A hydrophobic patch surrounded by lysines and arginines poses two problems at once: a binder has to cover the nonpolar surface while accommodating long, flexible, positively charged side chains. The target here, a DNA ligase D 3'-phosphoesterase domain-containing protein, presented such a site on its strands and loops.

Target sequence: MPIFVIHEHRAKKLHWDLRLESGGVLKSWAVPKQPPRSKNLKRLAISVEDHPKSYANFQGEIKEGYGKGRVRIWDKGNYSFESKSPKKLVFILQGKILKGKYCLIKADFKDSDDKKKNDQWLFFRIK

The first lead was a 74-residue minibinder that faced the site with two helices.

Starting sequence: DDEQTLEEMEAIARMIQRGVRQGANNPRDFLEFLETLLQAFEEDTDPRFPRETERYLRLAREAKRRMERIIRNQ

A model of the two together, with the target as the first chain:
Amino acid sequence: MPIFVIHEHRAKKLHWDLRLESGGVLKSWAVPKQPPRSKNLKRLAISVEDHPKSYANFQGEIKEGYGKGRVRIWDKGNYSFESKSPKKLVFILQGKILKGKYCLIKADFKDSDDKKKNDQWLFFRIK
Amino acid sequence: DDEQTLEEMEAIARMIQRGVRQGANNPRDFLEFLETLLQAFEEDTDPRFPRETERYLRLAREAKRRMERIIRNQ
Repeated sequence: MPIFVIHEHRAKKLHWDLRLESGGVLKSWAVPKQPPRSKNLKRLAISVEDHPKSYANFQGEIKEGYGKGRVRIWDKGNYSFESKSPKKLVFILQGKILKGKYCLIKADFKDSDDKKKNDQWLFFRIK
Repeated sequence: DDEQTLEEMEAIARMIQRGVRQGANNPRDFLEFLETLLQAFEEDTDPRFPRETERYLRLAREAKRRMERIIRNQ
């Protein structure tokens, strides 16, 4: 079964990185607030660059650059897709913290492009 | 905790409003987003913030009806 990891990243701004192993890489989203443990929490998630699979086990300090700060594994486990499309992912997490059915749905409906583009998604628990 | 939840609810409301303006160009995609959102919110709302919950549910339902009308008239 493919793995997922959630890194807690204590950088200039604290955030969490959700990473799903898919297609030989870690598909990744930055979540500005703690990942949702309850169904009433709907988290914004920003799609970011893919990472190598080996990064899933990384913990430590990033000493320089944009992501400078401390990274630790906040949650880790196996996952499986229930459904998968370019704009909507429904998947089951078998983590130590996050257990259940989750959804990532793309939500980048922007009026203007006066700022840097962001691929915005919603991340939340279904069951 | 409460501040985080309220900020997220406001962000969702703005996202729906932006989507109404853009969704007319791709109403089936926006409709799928709205149906998913409504199912999740109607099944598990936050009882601490009933007015904020009602606001974005109302916005989402209105947006859904608007997309349905656009699709019907194509």

All structures and binding outcomes below came from computation, and none from experiment.

## Mutant 1: F41R

F41R was predicted to destabilize the complex. Binder Phe41, in helix 2, had rested against target Lys42, whereas the arginine mutant could not be placed reliably. A positive charge probably suited this lysine less well than a ring did. The starting design remained the current lead.

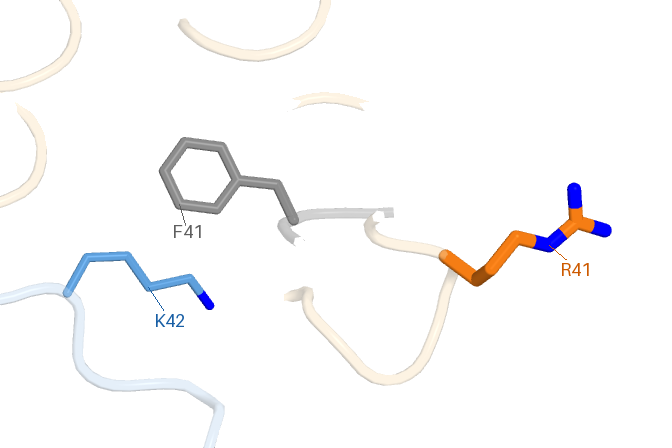
F41R overlaid on the earlier design's pose, with the old side chain gray, the new one orange and target Lys42 blue. In every panel, a dashed line is a polar contact in that particular model; the discussion ignores those that don't recur across predictions.

## Mutant 2: E32N

E32N left predicted stability about unchanged and was not kept. Binder Glu32 only grazed target Lys88 and Ile105, and asparagine grazed just Ile105, so there was apparently little to lose.

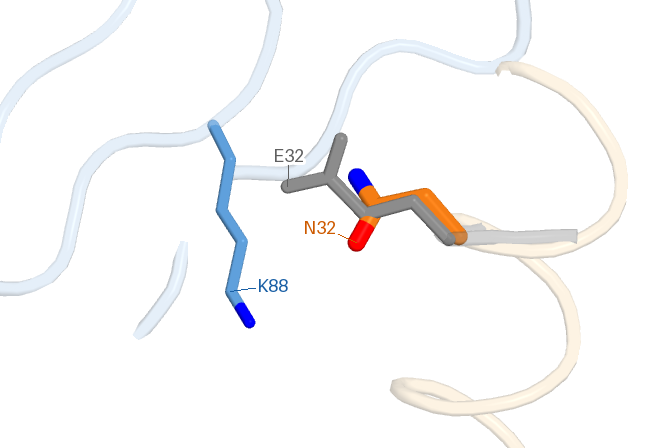
E32N beside target Lys88.

## Mutant 3: Q22G+D44N

Q22G+D44N was predicted to stabilize the complex and became the current lead. In helix 1, glycine gave up the glutamine's contacts with target Phe109 and Lys110. Binder Asn44, in a loop, still lay against target Lys39 and Asn40, but a hydrogen bond to the Asn40 backbone gave way to one from its own backbone to target Lys42. Neither edit could be credited separately.

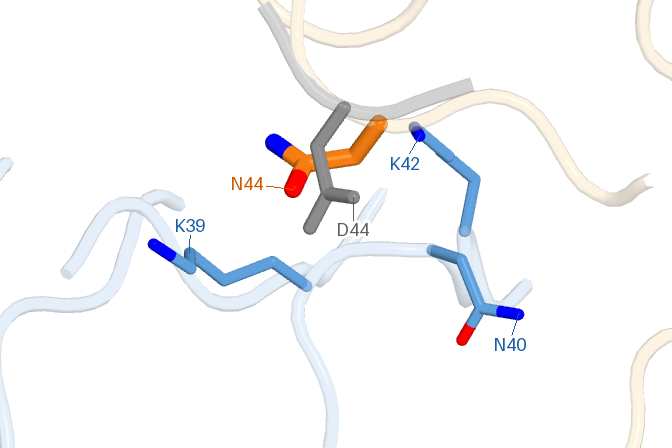
D44N with target Lys39, Asn40 and Lys42.

## Mutant 4: E32L+T45P

Together, E32L+T45P were predicted to stabilize the complex, and both were carried forward. Binder Glu32 had contacted target Lys88 in the current lead, and leucine also reached Ile105, plausibly extending the nonpolar interface. Binder Pro45, like threonine, hardly met target Asn40, although neighboring binder Asp46 gained a hydrogen bond to it. Either edit could have been responsible.

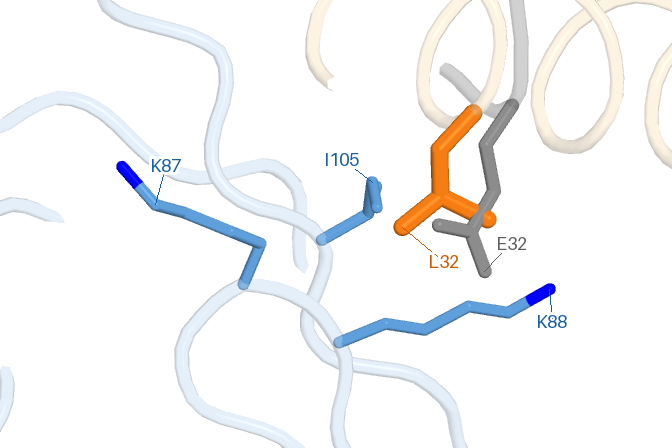
E32L with target Lys87, Lys88 and Ile105.

## Mutant 5: G22D

G22D, predicted to stabilize the complex, joined the current lead. Glycine had only brushed target Lys110, whereas aspartate lay against target Phe109. The added contact may have helped, as may a negative charge near this lysine-bearing loop, though no salt bridge appeared.

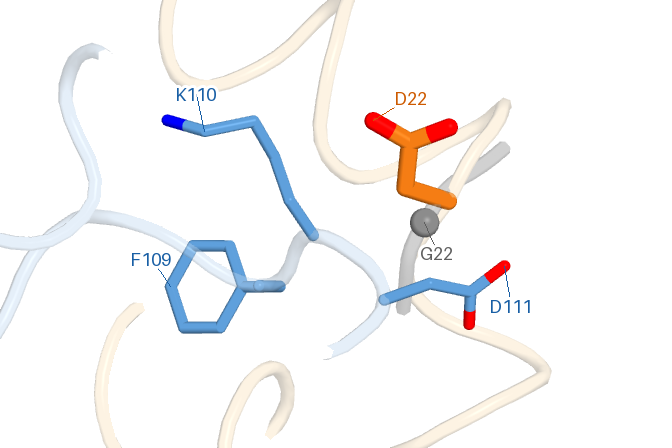
G22D with target Phe109, Lys110 and Asp111.

## Mutant 6: L32A+F33S

L32A+F33S was predicted to destabilize the complex severely and was dropped. Binder Phe33 had covered target Ile105, Ala107, Phe109 and Leu122, of which serine reached only Ile105. Binder Ala32 lost the leucine's packing against target Lys88 and Ile105. Shrinking both side chains probably left the hydrophobic patch poorly covered.

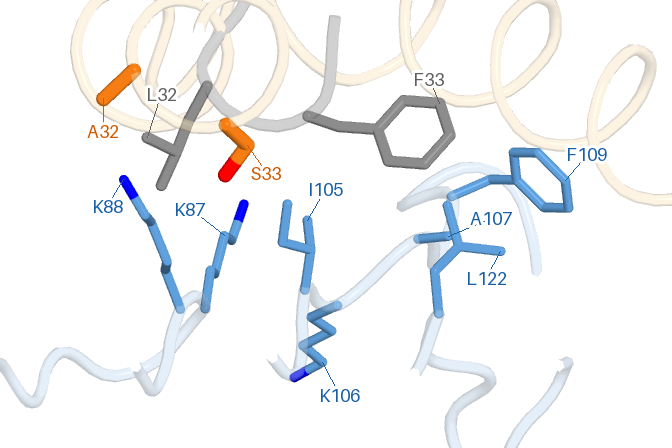
L32A+F33S with target residues including Lys88, Ile105, Ala107, Phe109 and Leu122.

## Mutant 7: E3D+F30D

E3D+F30D was predicted to destabilize the complex, so the current lead stood. Binder Asp3 preserved the backbone hydrogen bond to target Arg43. Binder Asp30 still touched target Phe109, but a carboxylate is a poor substitute for a ring against an aromatic partner. Binder Asp29 also came near the like-charged target Asp108. Both effects may have contributed.

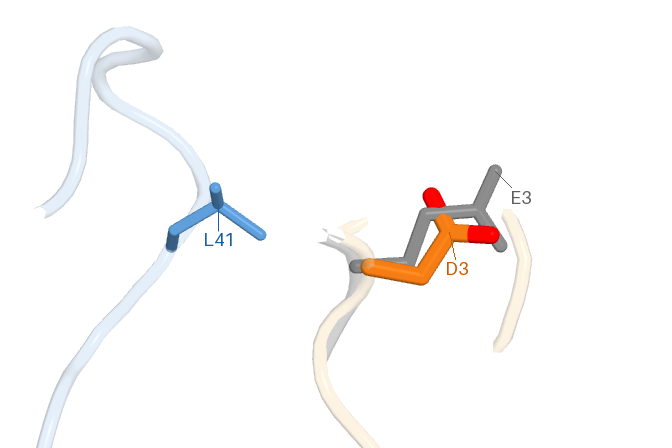
E3D beside target Leu41.

## Mutant 8: F33L+A40V

A large destabilization was predicted for F33L+A40V, and neither edit was kept. Binder Phe33 had spanned the hydrophobic patch, and binder Ala40 had sat against target Phe124. The mutant had no dependable bound arrangement, so its contacts could not explain the loss.

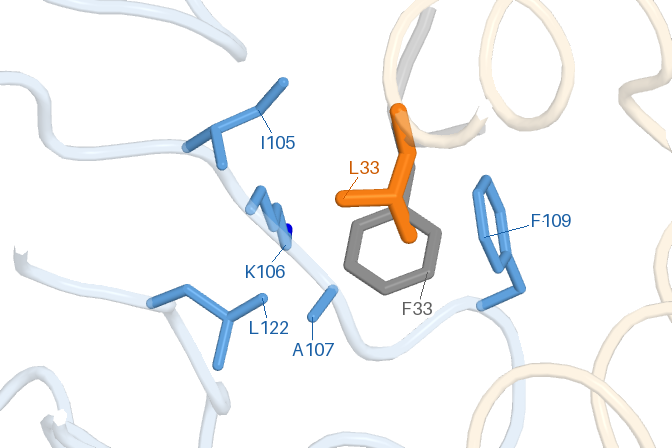
F33L with target Ile105, Lys106, Ala107, Phe109 and Leu122.

## Mutant 9: E8Q+F33L

E8Q+F33L was predicted to destabilize the complex greatly and was set aside. Neutralizing binder Glu8, in helix 1, removed its salt bridge with target Arg43 and its contact with target Lys33. Binder Leu33 retained target Ile105, Ala107 and Phe109 but missed Leu122. Charge pairing and nonpolar coverage declined together, so their costs could not be separated.

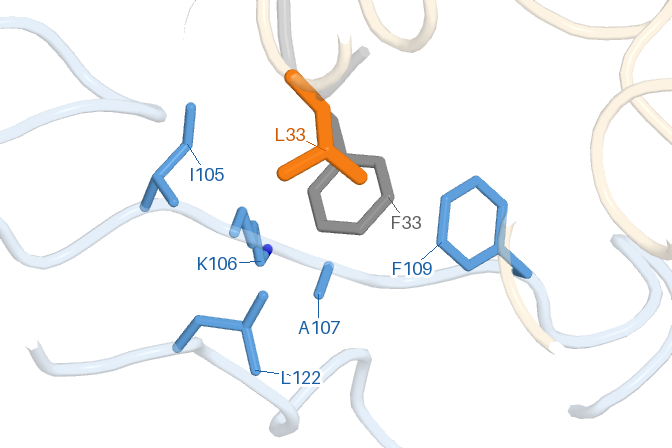
F33L among target Ile105, Lys106, Ala107, Phe109 and Leu122.

## Mutant 10: L37F

L37F was predicted to stabilize the complex and gave the new current lead. Both leucine and phenylalanine merely skimmed target Leu122, while binder Asp1 gained a backbone hydrogen bond to target Arg43. The local contacts did not explain the improvement; the larger ring may have adjusted how helix 2 sat.

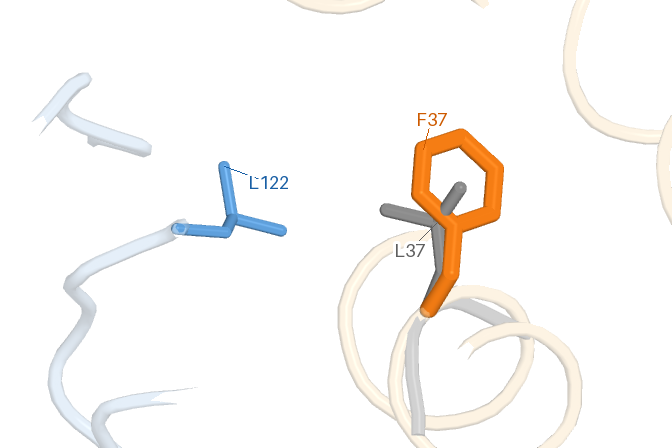
L37F beside target Leu122.

## Mutant 11: N26Y+N44V

N26Y+N44V was predicted to destabilize the complex sharply and was discarded. Binder Asn26 had hydrogen-bonded to the backbone of target Phe109 and Lys110. Tyrosine leaned on that loop and bonded to target Asp111 instead. Binder Val44 kept the backbone bond to target Lys42, but binder Asp46 lost its bond to target Asn40. Extra packing apparently did not compensate for the disturbed polar contacts.

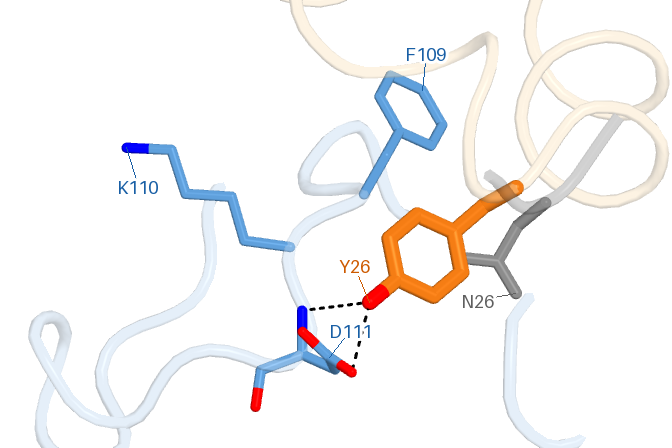
N26Y with target Phe109, Lys110 and Asp111.

## Mutant 12: D22Q

D22Q, which restored the starting residue, was predicted to destabilize the complex. Glutamine touched target Lys110 rather than Phe109, and binder Met15 lost contact with target Leu122. Aspartate was retained. Its advantage over both glycine and glutamine suggested that a short, acidic side chain suited this position.

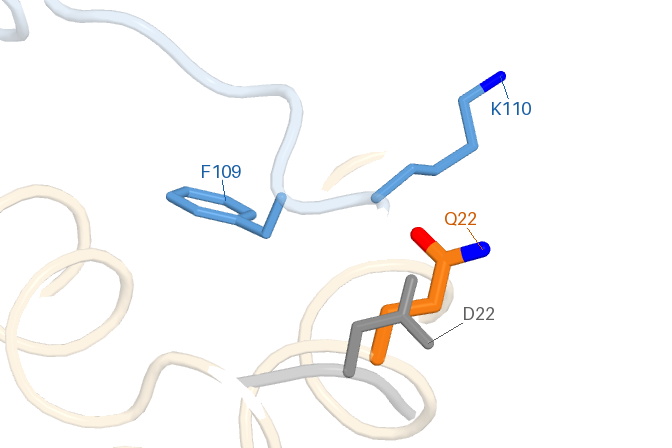
D22Q with target Phe109 and Lys110.

## Mutant 13: P45R

P45R was predicted to destabilize the complex strongly, so proline stayed. Neither side chain made much contact with target Asn40, but hydrogen bonds disappeared from binder Asp46 to that residue and from binder Asn26 to the target Phe109 backbone. Proline may have held the loop in shape, or arginine may have been unwelcome near so basic a surface.

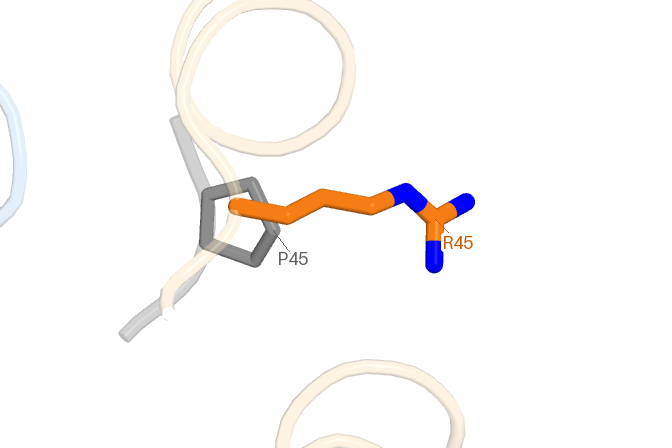
P45R, with no target residue near enough to be shown.

## Mutant 14: F30I

F30I was predicted to destabilize the complex and was not adopted. Isoleucine still met target Phe109, but binder Asn26 lost its hydrogen bond to that residue's backbone, and binder Met15 left target Leu122. Hydrophobicity alone seemed insufficient to replace the flat ring.

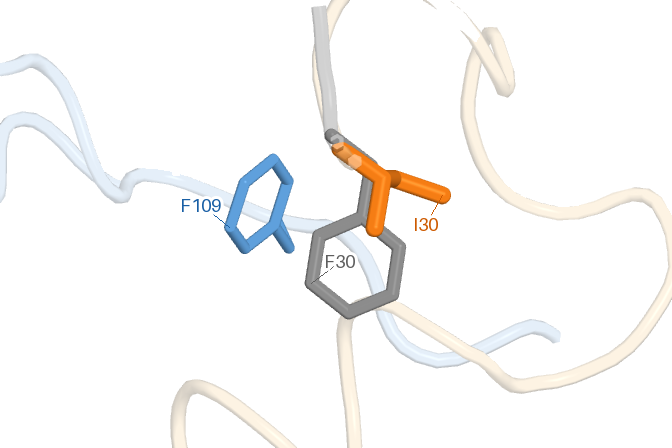
F30I beside target Phe109.

## Mutant 15: F30R

With F30R, the prediction was a destabilized complex, and the current lead was unchanged. Arginine maintained contact with target Phe109 and added a hydrogen bond to the target Asp108 backbone. However, binder Arg18 and Asn26 lost their bonds to target Gln120 and Phe109, respectively. Every mutant replacing binder Phe30 had fared worse, consistent with a preference for aromatic packing.

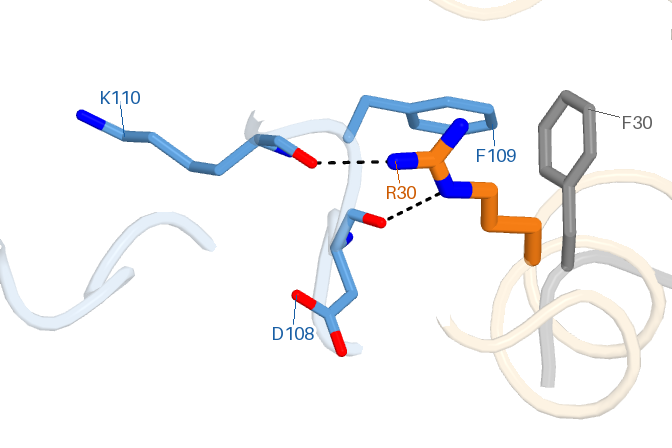
F30R with target Asp108, Phe109 and Lys110.

## Mutant 16: D22A+A40E

D22A+A40E was predicted to destabilize the complex by a wide margin and was rejected. Binder Ala22 touched target Lys110 as well as Phe109, but lacked the aspartate's charge. Where binder Ala40 had met target Phe124, glutamate lay against both Phe124 and Ile126. A carboxylate on this nonpolar surface was probably costly, although that edit was not tested alone.

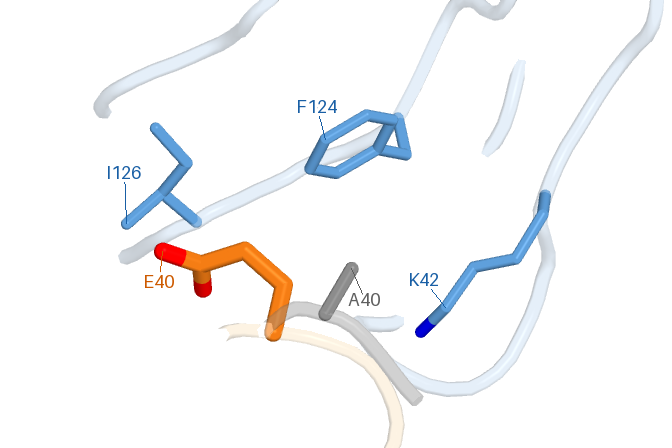
A40E with target Lys42, Phe124 and Ile126.

## What the predictions favored

Mutant 10 was the best design overall. It carried Q22D+E32L+L37F+D44N+T45P relative to the start and was predicted to form a far more stable complex, with a confidently modelled interface.

Final sequence: DDEQTLEEMEAIARMIQRGVRDGANNPRDFLLFLETFLQAFEENPDPRFPRETERYLRLAREAKRRMERIIRNQ

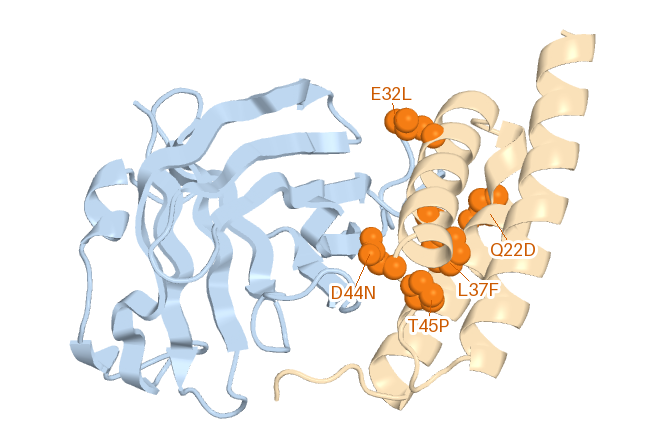
The final complex, with the target pale blue, the binder pale orange and side chains that differ from the start as orange spheres.

The predictions favored a nonpolar face on binder helix 2: Phe33 over target Ile105, Ala107 and Phe109, Phe30 against target Phe109, and Phe41 against target Lys42. Phenylalanine also outperformed leucine at binder position 37. Binder Leu32 near target Ile105 and the small Ala40 against target Phe124 fitted this pattern, though their support, like that for Phe33, came from paired edits.

Around that face, the favored binder was polar or acidic: Glu8 paired with target Arg43, Asp22 and Asn26 met the target's Phe109 loop, and Asn44, Pro45 and Asp46 lay by target Asn40 and Lys42. Of these, only Asp22 and Pro45 were tested singly. The predictions argued against shrinking the interface aromatics, placing charge on the hydrophobic patch, disturbing the loop hydrogen bonds, or introducing arginine at binder positions 30, 41 or 45.